The target was the KfrA N-terminal DNA-binding domain-containing protein from Shewanella.

Target sequence: MTPIEQVLTAAKKIYNDGREPTLALIKTKLGNSIPMRELIQGLQQFKSMSEADKQAIPADLAPTSPSNNEQTNLSQAEQADRIVQLETALNELKAEFITLKSQFEELQHSQMKQERDTQCM

Starting minibinder sequence: SNPSLAAVRALLRAKFKRIAKEFDKNADELAELMSQNGDADENIKRIDEALDLREEAKKIVELLA

All structures and binding outcomes here were computed rather than measured.

The first round made I19V+L33A+N37A+A57S. On the binder's first helix, I19 lay against the target's L93, E96, F97 and L100, L33 met R82 and I83, and N37 grazed Q79. On its second helix, A57 touched target F97. The variant was predicted to perform about like the starting design, which remained the baseline. V19 gave up L93 and F97, A33 lost I83, and S57 only brushed F97. A37 settled onto Q79, and gains like this may have offset the thinner packing.

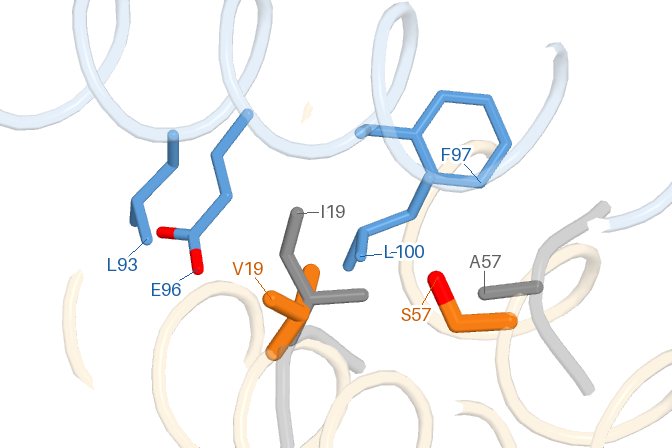
I19V and A57S beside target L93, E96, F97 and L100, with old side chains gray, new ones orange and target residues blue. In every panel, a dashed line is a polar contact in that particular model; the discussion ignores those that don't recur across predictions.

Round two tried I19V+D39M+R46K. Binder I19 had the contacts just described, loop residue D39 skimmed target Q44, and second-helix R46 touched target E87 and hydrogen-bonded to N91. By prediction, this probably improved binding, and it became the baseline. M39 packed against target R37 and I40, with a backbone hydrogen bond to R37. K46 added target L90, while V19 lost L100. A flexible, nonpolar methionine plausibly anchored the loop, though no change was isolated.

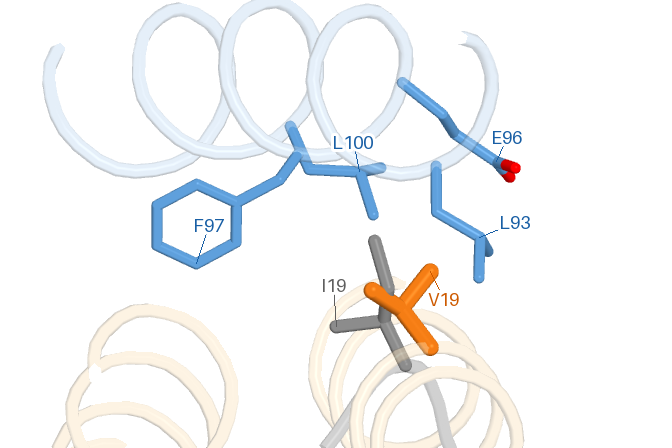
I19V among target L93, E96, F97 and L100.

Round three brought L5F+Q36K to the first helix, where L5 touched target Q114 and Q36 hardly reached Q79. With these changes, modelled engagement was enhanced, and both were carried forward. F5 spread across target L107, S110, Q111 and Q114, and K36 found Q71. The broad aromatic ring may have covered this stretch of target helix more fully than leucine could.

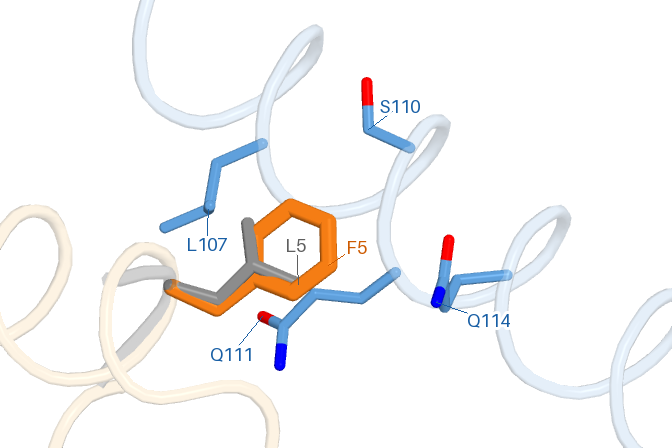
L5F beside target L107, S110, Q111 and Q114.

Round four was N26K+R54K, a change in each helix. Binder N26 rested on target L86 and L90, and R54 on target A24. Predicted binding strength seemed lower than the baseline's, so the pair was dropped. K26 added target A89, but K54 nearly let go of A24, and binder N43 lost its hydrogen bond to target E87. Those losses perhaps outweighed the extra packing.

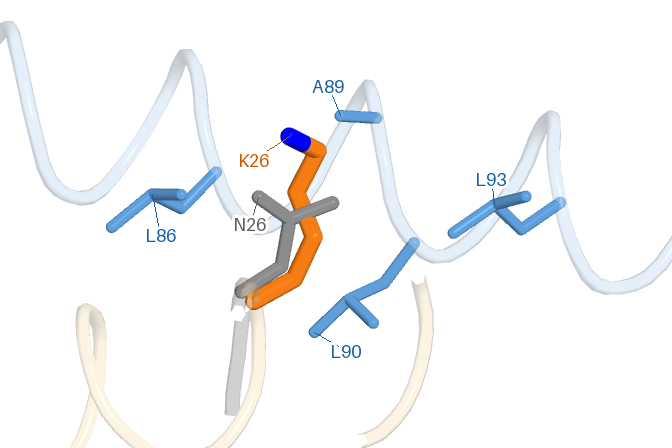
N26K with target L86, A89, L90 and L93.

Round five assessed E22V+E32Q in the first helix. Binder E22 lay against target L93, while E32 grazed Q44 and K47. The variant was predicted to underperform the baseline and was set aside. V22 kept L93 and Q32 packed against Q44, but binder K46 slipped off target E87 and D28 off L23. The contacts at the changed positions did not explain the decline.

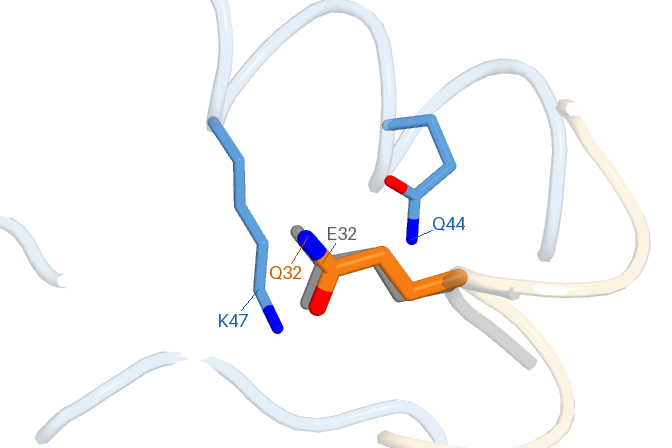
E32Q near target Q44 and K47.

Round six combined F5N+R9Q+N26W+D41Y. Binder F5 covered the target patch from L107 to Q114, R9 touched L107 and hydrogen-bonded to Q111, N26 met L86 and L90, and second-helix D41 formed a salt bridge with R37. With this set, engagement was expected to be impaired, and the baseline stood. N5 and Q9 retained only L107, and Y41 had no stable partner. W26 gained a hydrogen bond to the backbone of L86, apparently too little to repay the lost packing and polar bonds.

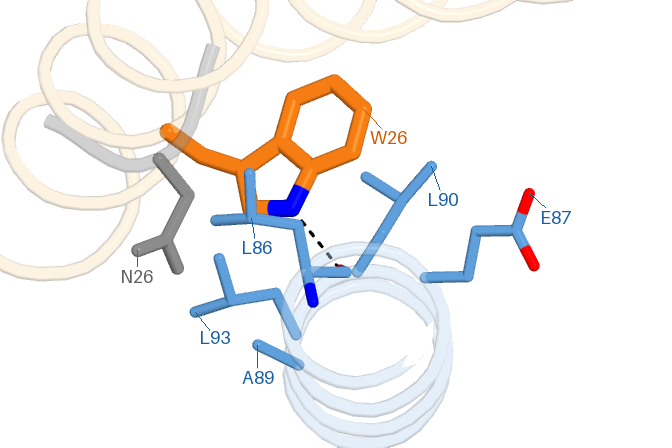
N26W alongside target L86, E87, A89, L90 and L93.

Round seven introduced S1N+E22R+I47V. The binder's terminal S1 had no lasting contact, E22 touched target L93, and second-helix I47 touched target M36. The modelling suggested that this impaired binding, so nothing was kept. N1 stayed free, R22 added a salt bridge to target E96, and V47 added I40. The cost may have lain elsewhere, as binder N43 again lost its bond to target E87.

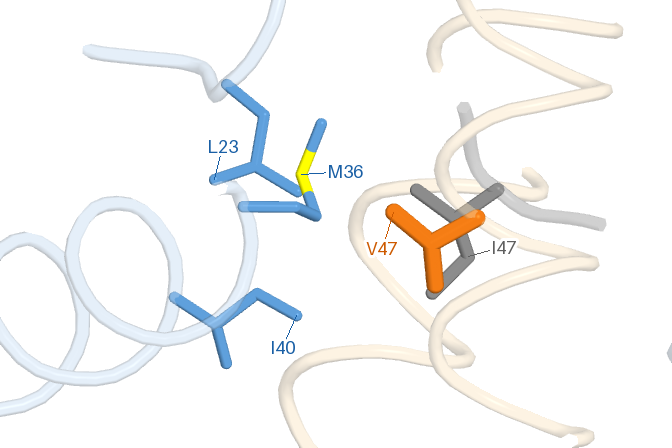
I47V beside target L23, M36 and I40.

Round eight made F16R+F23V in the first helix. Binder F16 sat against target F97, L100, K101 and F104, and F23 against L90, L93, K94 and F97. Computed binding strength seemed far lower than the baseline's, and the pair was discarded. R16 held no steady contact, V23 only brushed target L86 and A89, and the binder shifted position. A charged side chain and a small one presumably could not replace the rings on this largely hydrophobic surface.

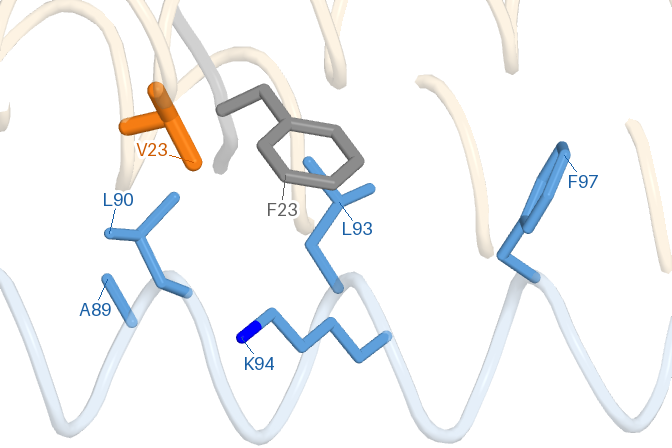
F23V with target A89, L90, L93, K94 and F97.

Round nine assessed F5I+V19L+D28L+L51P. Binder F5 covered the target's L107 patch, and V19 met L93, E96 and F97. First-helix D28 touched target T22 and L23, hydrogen-bonding to the latter's backbone, while second-helix L51 contacted L23, A24, K27 and M36. The variant was predicted to fall far short of the baseline, which stayed. L19 gained L100, but I5 kept only L107, P51 kept only M36, and L28 moved to K27 and M36. A leucine side chain cannot make aspartate's hydrogen bond, and proline tends to break helices, so several causes were plausible.

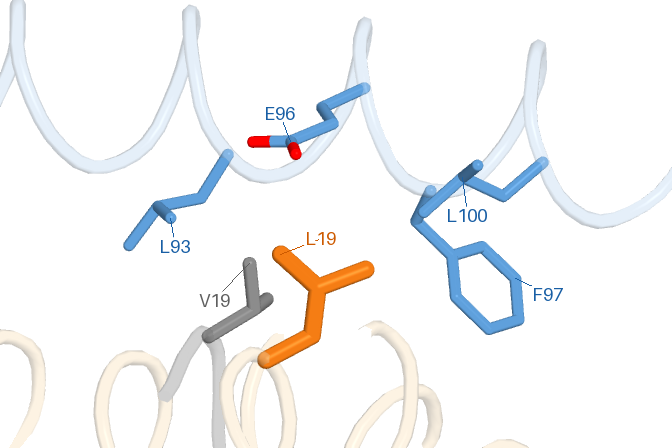
V19L among target L93, E96, F97 and L100.

Round ten tried F23Y+A31G+I44V+A57S. Binder F23 lay on target L90, L93, K94 and F97, and A31, further along the first helix, on I40. In the second helix, I44 met target M36 and R37, and A57 met F97. This set probably improved binding, by prediction, and became the baseline. Y23 kept L90 and L93 and hydrogen-bonded to the backbone of K94. V44 held the same partners, while G31 and S57 made only glancing contact. Tyrosine may have helped by adding a polar anchor while preserving the ring.

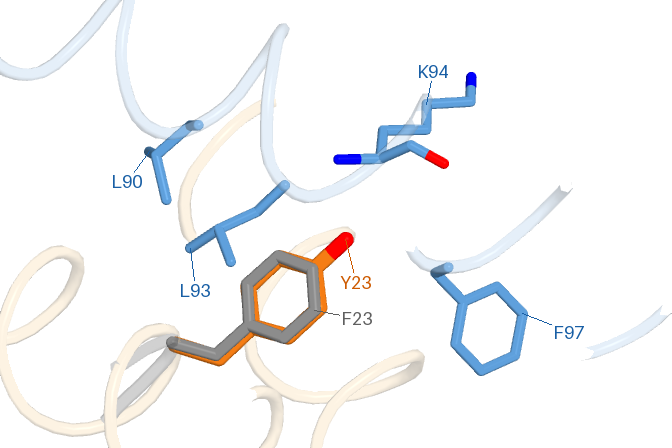
F23Y against target L90, L93, K94 and F97.

Round eleven restored two starting residues with Y23F+K46R. Binder Y23 had the contacts just described, and K46 touched target E87 and L90 and hydrogen-bonded to N91. With the pair restored, predicted engagement was impaired, so Y23 and K46 stayed. F23 regained packing on K94 and F97 but lost the backbone bond, and R46 traded the N91 bond for a salt bridge with E87. That suggested the hydrogen bonds mattered, without showing which mattered more.

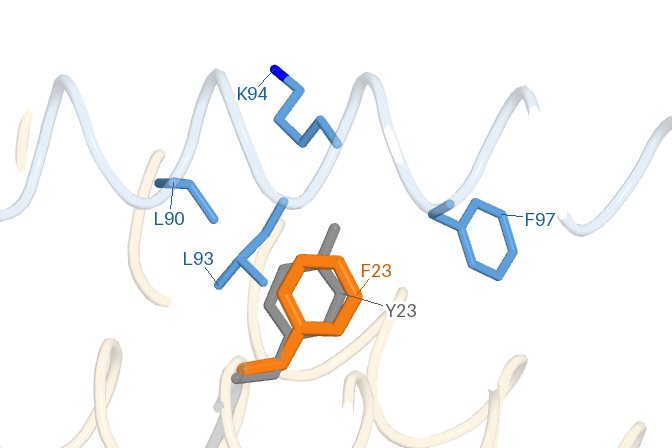
Y23F against target L90, L93, K94 and F97.

Round twelve was D24N+D48N. First-helix D24 skimmed target T22 and A24, and second-helix D48 touched target M36 and formed a salt bridge with K27. Modelled binding strength seemed far below the baseline's, and neither change survived. N24 had no stable contact, while N48 hydrogen-bonded to target R37 instead. Binder D28 left target T22 and paired with K27, so removing the negative charges may have rearranged this whole polar network.

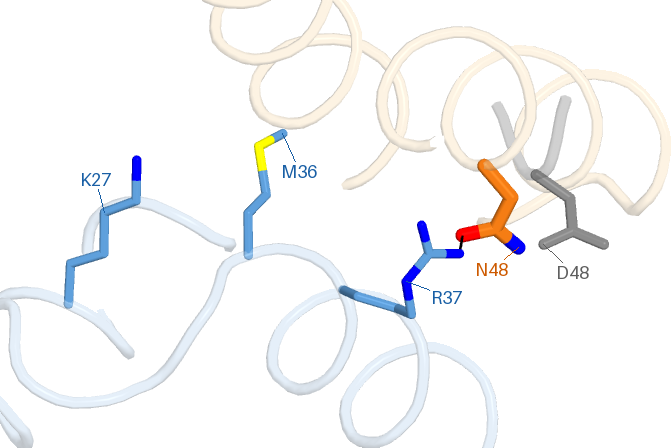
D48N near target K27, M36 and R37.

Round thirteen assessed E22R+D24E+M34I, all in the first helix. Binder E22 touched target L93, D24 hardly reached T22 and A24, and M34 had no consistent partner. The variant was predicted to outperform the baseline and replaced it. R22 kept L93 and formed a salt bridge with target E96, E24 packed against T22 and A24 with a hydrogen bond to T22, and I34 met target I83. Glutamate's extra reach likely helped. E22R had also appeared in a losing set, so its own contribution remained uncertain.

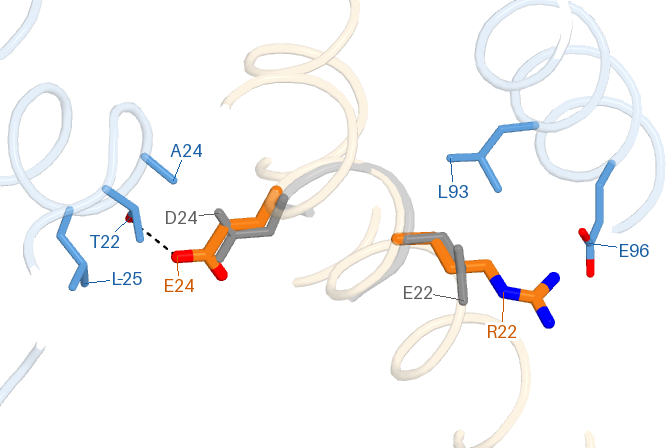
D24E and E22R with target T22, A24, L25, L93 and E96.

Round fourteen made L33A+V44K. Binder L33 rested on target Q79, R82 and I83, and V44 on M36 and R37. The prediction was that this greatly impaired binding, and the baseline held. The binder could not be placed reliably, leaving no new contacts to read. Since L33A had been tolerated within the first round's set, lysine near the target's positive R37 was the likelier cause, though an unproven one.

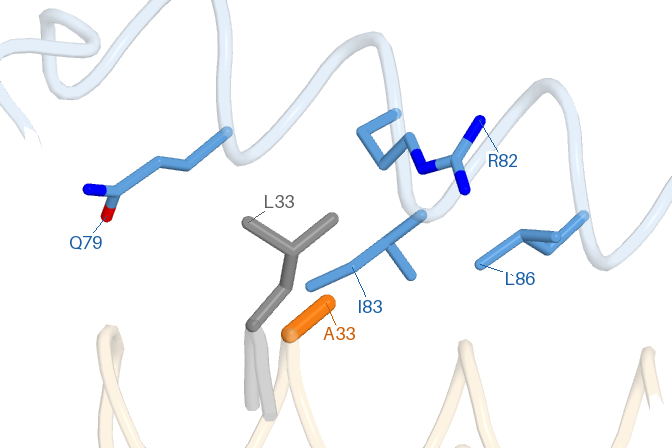
L33A beside target Q79, R82, I83 and L86.

Round fifteen tried E24Q+D28L. Binder E24 hydrogen-bonded to target T22, and D28 to the backbone of L23. With these changes, engagement was expected to be severely impaired, and they were dropped. Q24 lost steady contact, L28 merely grazed target K27, and the binder shifted, losing the backbone bond from its M39 to target R37. The acidic side chains had probably helped hold it in register.

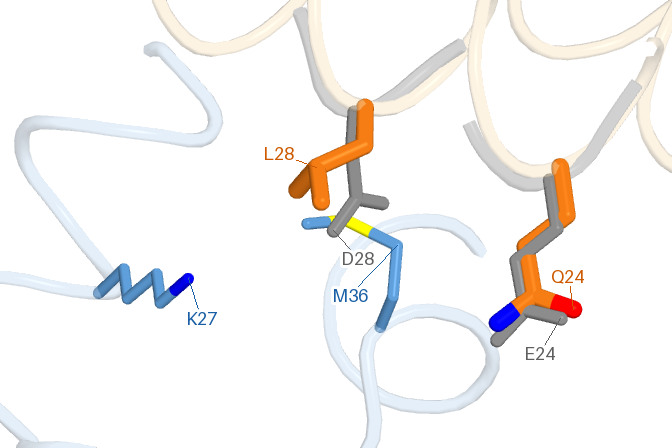
D28L and E24Q near target K27 and M36, with the old binder laid onto the new pose.

Round sixteen brought L12F+R18K to the first helix. Binder L12 touched target Q103 and F104, and R18 formed a salt bridge with E96. Predicted binding strength seemed much lower than the baseline's, so the pair was not kept. F12 added target L107, but K18 lost the bridge, binder R9 came off L107, and F5 off S110 and Q114. The larger ring may have crowded its neighbours, and lysine may have lacked arginine's reach.

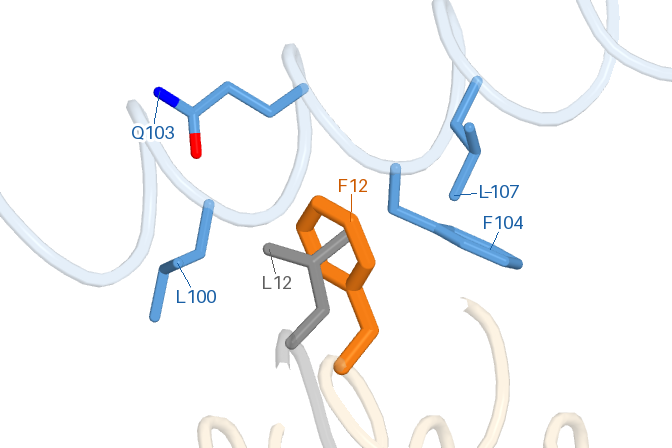
L12F among target L100, Q103, F104 and L107.

The best design overall was the one from round thirteen, carrying L5F+I19V+E22R+F23Y+D24E+A31G+M34I+Q36K+D39M+I44V+R46K+A57S. It was predicted to bind far better than the start, with a confidently modelled interface.

Final sequence: SNPSFAAVRALLRAKFKRVAKRYEKNADELGELISKNGMADENVKKIDEALDLREESKKIVELLA

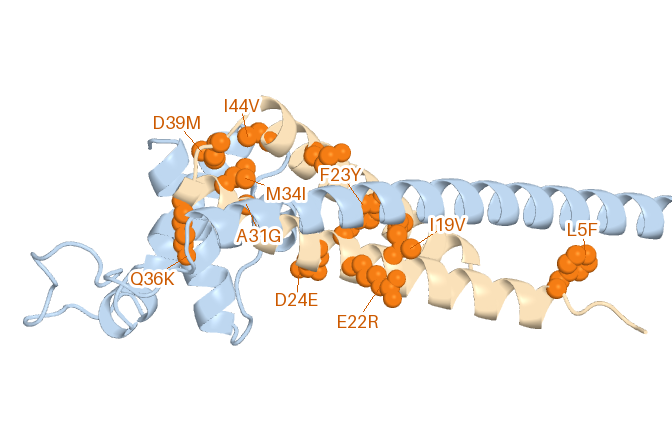
The final complex, with the target pale blue, the binder pale orange and side chains that differ from the start as orange spheres.

So what did this target want? Changes always came in groups, so the preferences were inferred. Along the target helix from I83 to Q114, the predictions favored a largely hydrophobic binder face: aromatic rings at 5, 16 and 23, preferably tyrosine at 23, and aliphatic side chains at 12, 19, 30, 33 and 34. Beside that face, they favored binder R18 pairing with target E96 and binder K46 bonding to N91.

Around the target's T22, L23, K27 and R37, they favored acidic binder residues at 24, 28, 41 and 48, with nonpolar ones at 39, 44, 47 and 51 covering the surface around target M36 and I40. They weighed against combinations that removed the aromatic rings, neutralized those acids, enlarged position 12 while shortening 18, put lysine at 44, or placed proline in the binder's second helix.